Designing a minibinder against a MobA/MobL domain

How does one small protein satisfy a surface that mixes greasy aromatic rings, exposed strand backbone and positive charge? That is the problem posed by this site on a MobA/MobL domain-containing protein from Anaerolineae, and our binder has 84 residues with which to meet it. Every structure and every effect on binding here comes from computation, not experiment.

Target: MKKHALVCNLLFKLDNGKSRRYMVDMLKYLQFREDRNQPAPQVSRNRWVDRGLGRHYKAITKSLTEMAKDHTNRDEVLLRMMVVSPHPNLMKHLPASRRRRVLHQLTESMMENFFTSQNLSVPEYSYVIHDPQTDDDNQRLHSHVIFPATTPDMDGRRHYDIRRKQMPQFHKERDRTITQVLSRYLGTERVVEIDNDLLTDAEKEAREKAKTIPNDINDLNQWFDMS

Starting binder: SEYLERIKARIEELLSFFPEGTPEYNDVFERMMLLLESKAQSPTFSKEERREIFDFAFSLIEQAPYVSDKANEALEKIMEAFNS

A model of the two together, with the target as the first chain:
Amino acid sequence: MKKHALVCNLLFKLDNGKSRRYMVDMLKYLQFREDRNQPAPQVSRNRWVDRGLGRHYKAITKSLTEMAKDHTNRDEVLLRMMVVSPHPNLMKHLPASRRRRVLHQLTESMMENFFTSQNLSVPEYSYVIHDPQTDDDNQRLHSHVIFPATTPDMDGRRHYDIRRKQMPQFHKERDRTITQVLSRYLGTERVVEIDNDLLTDAEKEAREKAKTIPNDINDLNQWFDMS
Amino acid sequence: SEYLERIKARIEELLSFFPEGTPEYNDVFERMMLLLESKAQSPTFSKEERREIFDFAFSLIEQAPYVSDKANEALEKIMEAFNS
């Protein structure tokens, strides 16, 4: 199976006591993550792009908590988290000065494409861009998107709980979004050519090695610790 | 720490042997997240080392095309260990 030009995944957290503490801790981590081993100054800690939830982890927490106020004795989804992570080998074909703007477009287009392809309004969301410390050739620029479990319909009612059955559509829109956005800068045929170059012969050898790795977790732990 | 760097390097090497998006990759990825949860709960790691484990686990999530419910729960438990 091919390596993806855009890694884009979707996590859910069901609403319970641990999940609410986790939400606060995760939002705070995303806001203050120090990929370059440097605490953000007080002014620069507000790195969220606000598309309806807020621009500070406390405001985002308040928004998500208010949206969850009508949760009953059922486990309902408290929040969704999406990662948008284009492959570095694809992004290095863009000028370094352009890459953050392209990531903004990828992030917002993914939200737009996923929801509108299902005839849904785009929910309120906020996202932050992280830049792990690497050299320019290996820069792994990515975004973390936070949004609620529901999206408003045309009547303003809230519905829609993204689960496993929507994952094929999610993956389809991921592939469409990377092509759509990067074709604006590189042309469609160039994007396809670069995407094909992500495959390596090392992946064939990796499949053969998979058979030699222990499946049992205790055997795997022992093998891992002894090697 | 040197031990943590060896753990990270071994996990990355192991995952690189599997084609992304296959059931085998997703299964091994889930196991690596459970392994990291187990190590994050070990009393031998400092708070700073537990943060390194969480940072690495989260970096794996950022690279994963699919994250199972068990892997997602493991990430939460690693964060709990880091914030304890």

Each step changes the parent sequence, the best design so far. The changed residues are always the binder's.

1. L75, in helix 4, only grazes the target's Y22 and M26. Is the L75M variant a stronger binder than the parent sequence? Prediction: No, much weaker. The variant cannot be placed on the target with confidence. Such light contacts hardly explain this; perhaps branched leucine supports the binder's own packing better than flexible methionine.

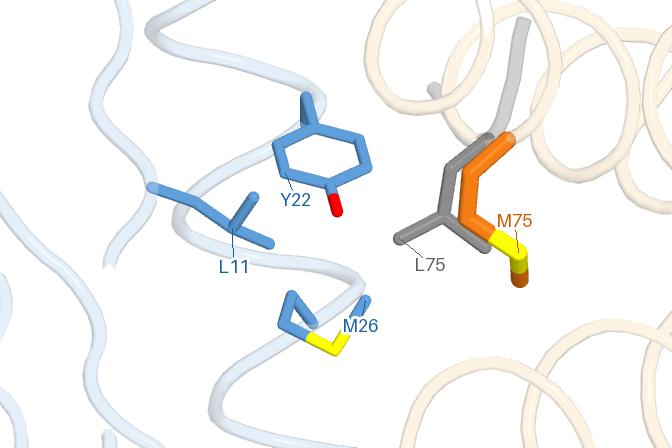
L75M beside the target's L11, Y22 and M26, with the old side chain gray, the new one orange and target residues blue. Each close-up shows one of several predicted models, with close polar atoms joined by dashes; the text goes by what most predictions agree on, which may be fewer bonds.

2. F54, in helix 3, rests against the target's Y29, and P65, in the following loop, against its H4. Would the binder bind better or worse after F54R and P65A together? Prediction: Far worse, with no reliable pose. A new charge on a packing surface or a loosened loop could be responsible, but we cannot separate the two.

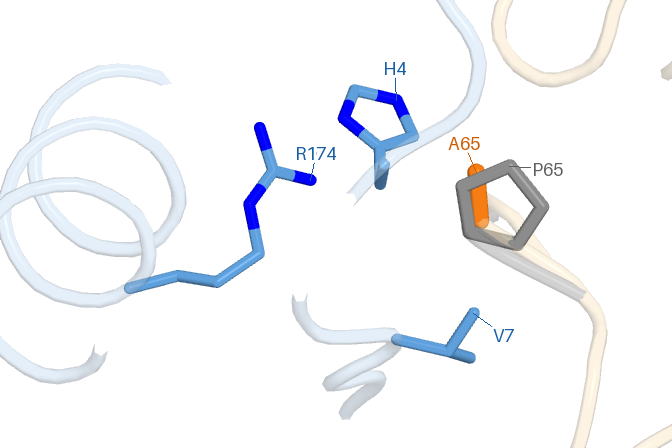
P65A, laid onto the parent's pose, near the target's H4, V7 and R174.

3. F45 lies in a loop and has no lasting contact with the target. Say whether F45L raises binding. Prediction: It does, and the change is carried forward. Leucine makes no steady contact either, so the interface offers no explanation; the effect may arise within the binder.

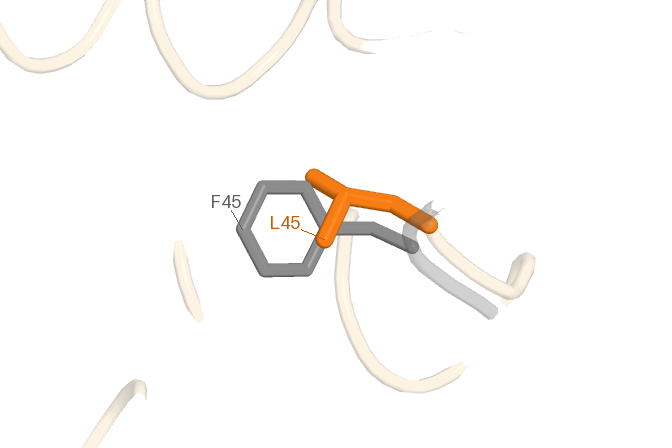
F45L, with no target residue near enough to draw.

4. Loop residue E20 brushes the target's K2, K3 and H4. Tell me if E20Q compromises binding. Prediction: No, binding is about the same, and the parent sequence stays. Q20 lies against the target's K3 and forms a backbone-to-backbone hydrogen bond with K2. Despite those lysines, negative charge seems dispensable here.

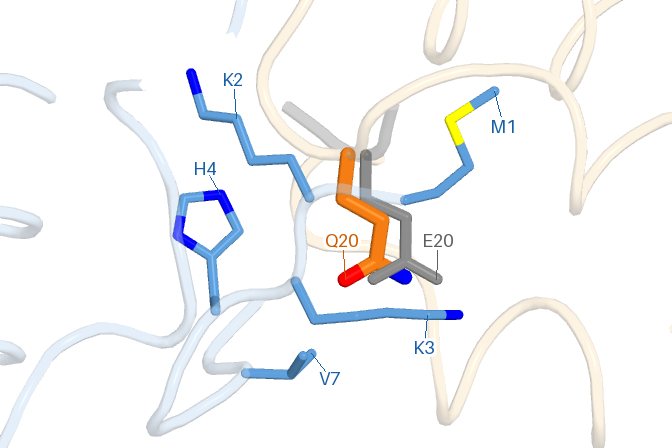
E20Q beside the target's M1 through H4 and V7.

5. In the parent sequence, P65 lightly touches the target's H4, V7, C8 and N9. Is the P65V variant a stronger binder? Prediction: No, much weaker. Valine packs against the target's H4, so the contacts say little about why. Proline's ring may help shape the loop in this particular sequence.

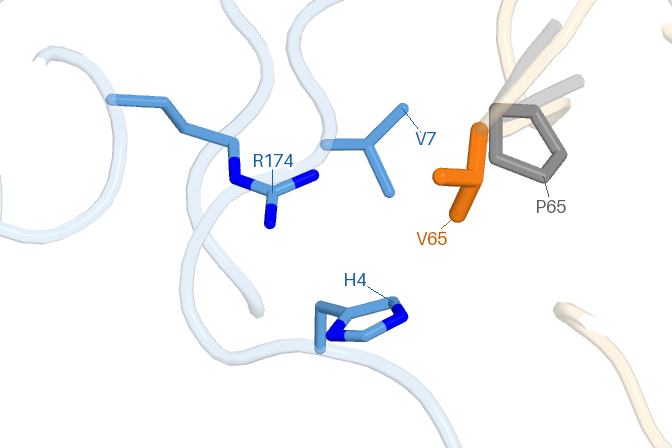
P65V near the target's H4, V7 and R174.

6. E62, in helix 3, forms salt bridges with the target's R33 and R36 and hydrogen bonds with its H142 and H144. Would the binder bind better or worse after E62W? Prediction: Far worse, and no trustworthy pose emerges. A bulky, neutral ring presumably cannot replace a carboxylate among arginines and histidines.

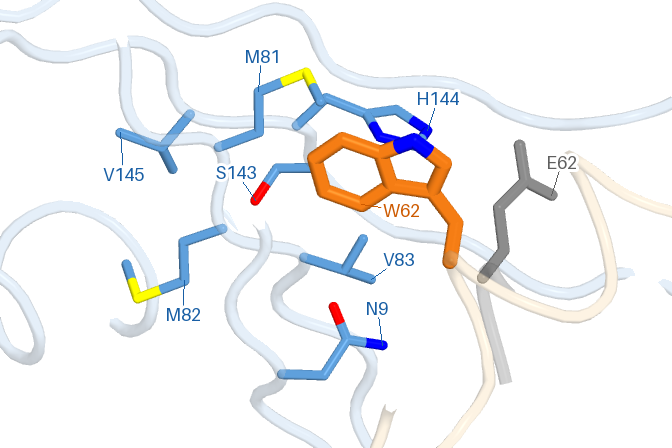
E62W, laid onto the parent's pose, near the target's N9, M81, V83 and H144.

7. F58, a turn earlier on that helix, nestles among the target's M26, Y29, L30 and H144. Say whether F58S raises binding. Prediction: It doesn't; it lowers it sharply, leaving the binder's placement uncertain. Small, polar serine probably leaves this largely hydrophobic patch unfilled.

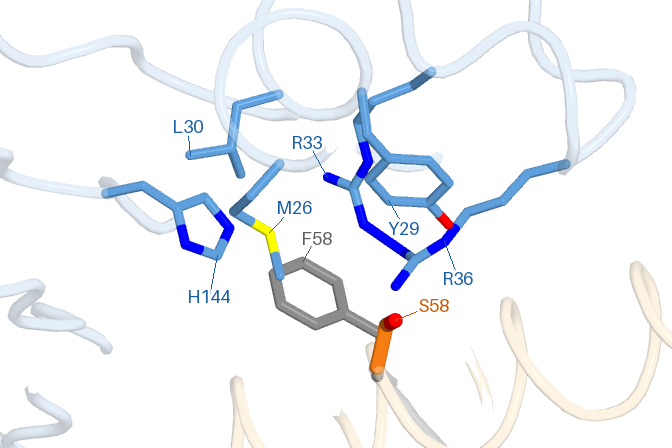
F58S, laid onto the parent's pose, near the target's M26, Y29, L30 and H144.

8. Return to F54, which leans on the target's Y29. Tell me if F54L compromises binding. Prediction: It doesn't; it strengthens it greatly, and leucine joins the parent sequence. L54 still meets Y29, while the binder's E62 gains a backbone hydrogen bond to the target's S85 and F58 loses touch with the target's M26. A smaller hydrophobic side chain may let helix 3 settle more comfortably.

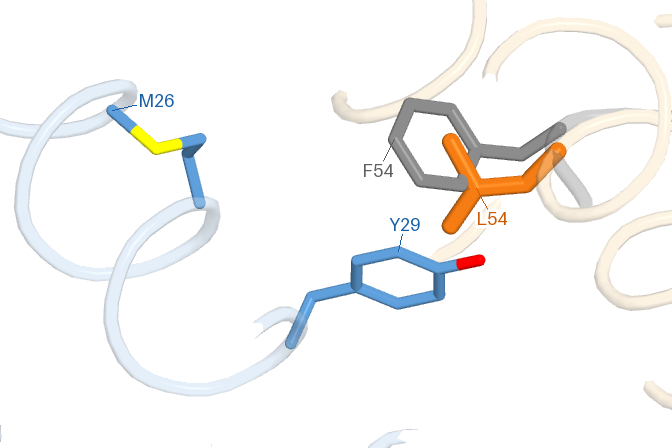
F54L beside the target's M26 and Y29.

9. In helix 4, E76 forms a salt bridge with the target's K13 and lies against Y22, while N83 hydrogen-bonds to the target's D25. Is the variant with E76N and N83M a stronger binder? Prediction: No, much weaker. N76 hydrogen-bonds to the backbone of the target's F12, and M83 touches its Y22, D25 and M26. These contacts apparently cannot repay the lost salt bridge and hydrogen bond, though neither change can be blamed alone.

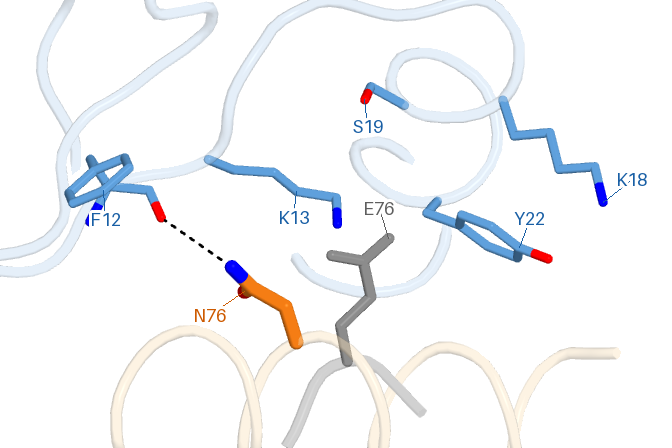
E76N near the target's F12, K13, K18 and Y22.

10. R31, in helix 2, hydrogen-bonds to the target's N215 and to the backbone of I213 and P214; P65 sits against the target's H4. Would the binder bind better or worse after R31Q with P65V? Prediction: Better, and both changes are kept. Q31 packs against the target's L220, V65 retains H4, and the binder's R10 and E13 gain contact with the target's W223, possibly seating helix 1 better. P65V alone was unfavorable in step 5, but that parent lacked L54, so we cannot simply credit R31Q.

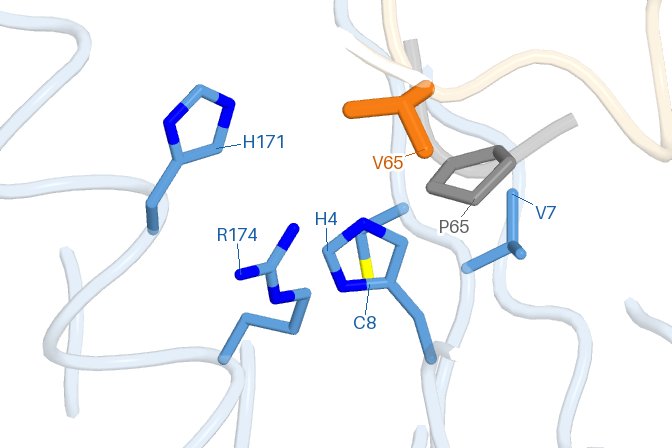
P65V near the target's H4, V7, C8, H171 and R174.

11. N72, in helix 4, touches the target's L11 and makes hydrogen bonds involving the backbone at the target's F12 and K13. Say whether N72Y raises binding. Prediction: It doesn't; it lowers it greatly. Tyrosine keeps L11 and both touches and hydrogen-bonds to the target's Y22, but the bonds to F12 and K13 vanish. A compact amide seems to suit this strand better than a large ring.

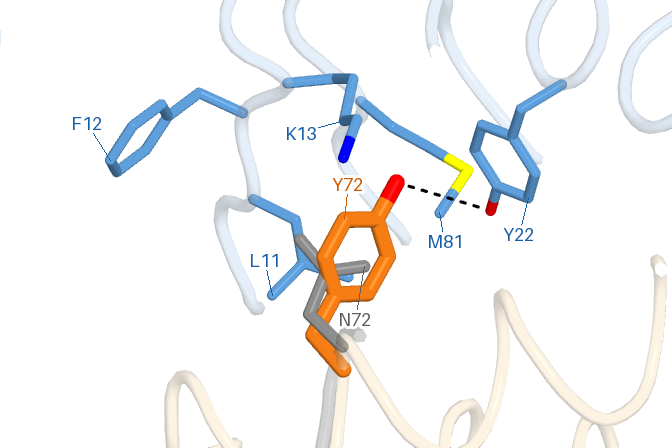
N72Y among the target's L11, F12, K13, Y22 and M81.

12. E76 still pairs with the target's K13 and rests on Y22. Tell me if E76K compromises binding. Prediction: Yes, severely, and no dependable pose remains. Lysine facing lysine likely turns attraction into repulsion. This fits step 9, where the salt bridge was also lost.

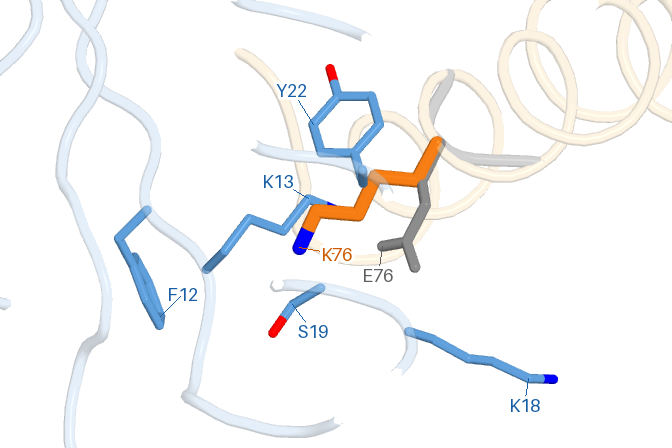
E76K, laid onto the parent's pose, near the target's K13, K18 and Y22.

13. F17, in helix 1, packs against the target's K209, I213, P214, I217 and W223. Is the F17S variant a stronger binder? Prediction: No, weaker. Serine offers a hydrogen bond to K209, and the binder's R10 and E13 lose hold of W223. Neighboring F18 picks up the target's A206, K209 and A210, which may cushion the loss of the ring.

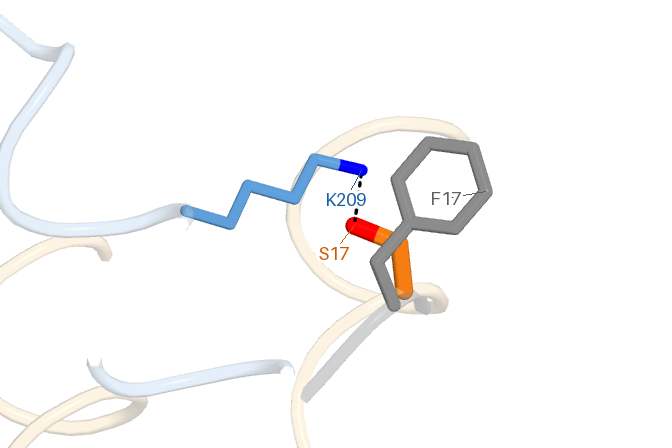
F17S beside the target's K209, with the old binder laid onto the new pose.

14. R10, also in helix 1, lies along the target's W223 and F224 and hydrogen-bonds to the backbone of W223. Would the binder bind better or worse after R10I? Prediction: Far worse. Isoleucine keeps only F224, the pose shifts, and the binder's F17 leaves the target's I213 and P214. Arginine probably supplies both reach and a hydrogen bond donor, and isoleucine has neither.

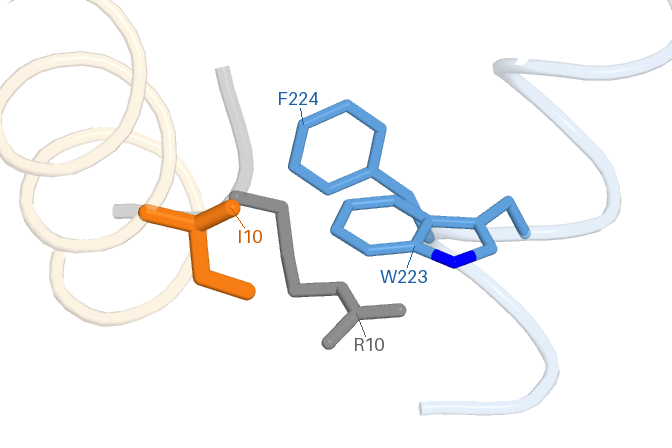
R10I beside the target's W223 and F224.

15. Loop residue V67 sits against the target's L11. Say whether V67L raises binding. Prediction: It doesn't; it lowers it sharply. Leucine touches both L11 and N9 of the target, yet farther away the binder's F17 and M32 lose the target's P214 and L220, respectively. The extra bulk may nudge the binder out of place, although the local contacts do not show why.

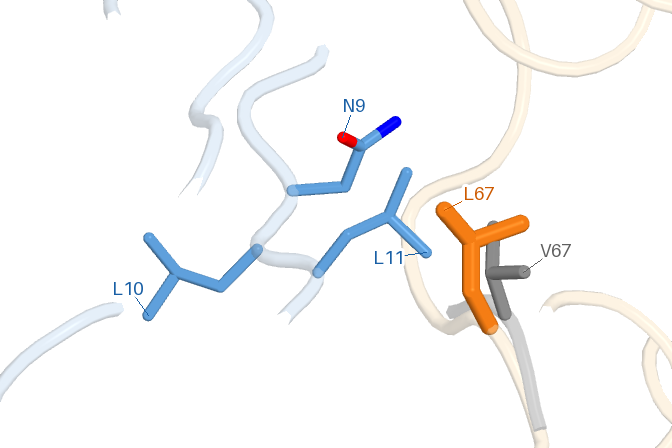
V67L beside the target's N9, L10 and L11.

The best design is the parent sequence from step 10, carrying R31Q, F45L, F54L and P65V. Its modelled interface is confident, and it is predicted to bind far better than the starting binder.

Final binder: SEYLERIKARIEELLSFFPEGTPEYNDVFEQMMLLLESKAQSPTLSKEERREILDFAFSLIEQAVYVSDKANEALEKIMEAFNS

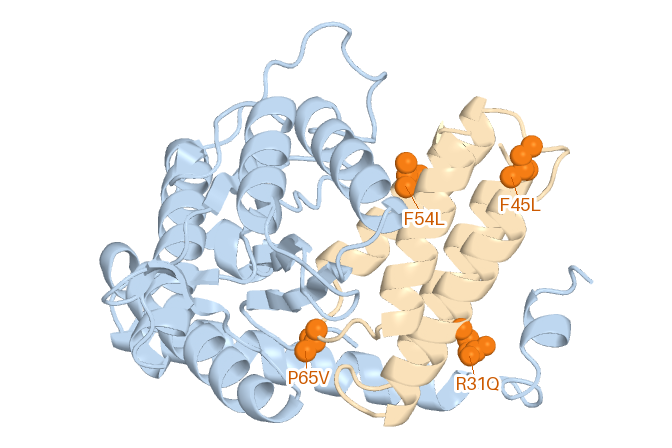
The final complex, with the target pale blue, the binder pale orange and side chains that differ from the start as orange spheres.

So what does this target want? The predictions favor hydrophobic cover for two patches. Around the target's Y29, that means phenylalanine at binder position 58 and the smaller leucine at 54. Around its I217 and W223, it means the ring of F17, with R10 lying along W223 and F224 and bonding to the backbone.

They also favor acids opposite the target's basic residues, with E62 by R36 and H142, and E76 by K13. Along the strand carrying the target's L11, compact V67 and N72 fare better than larger replacements. Leucine is preferred at 45 and 75, for reasons the contacts leave open, and V65 is supported only alongside Q31 and L54. Avoid giving up those acids, shrinking F17 or F58 to serine, or crowding the strand: a side chain that touches more of the target is not necessarily predicted to bind better.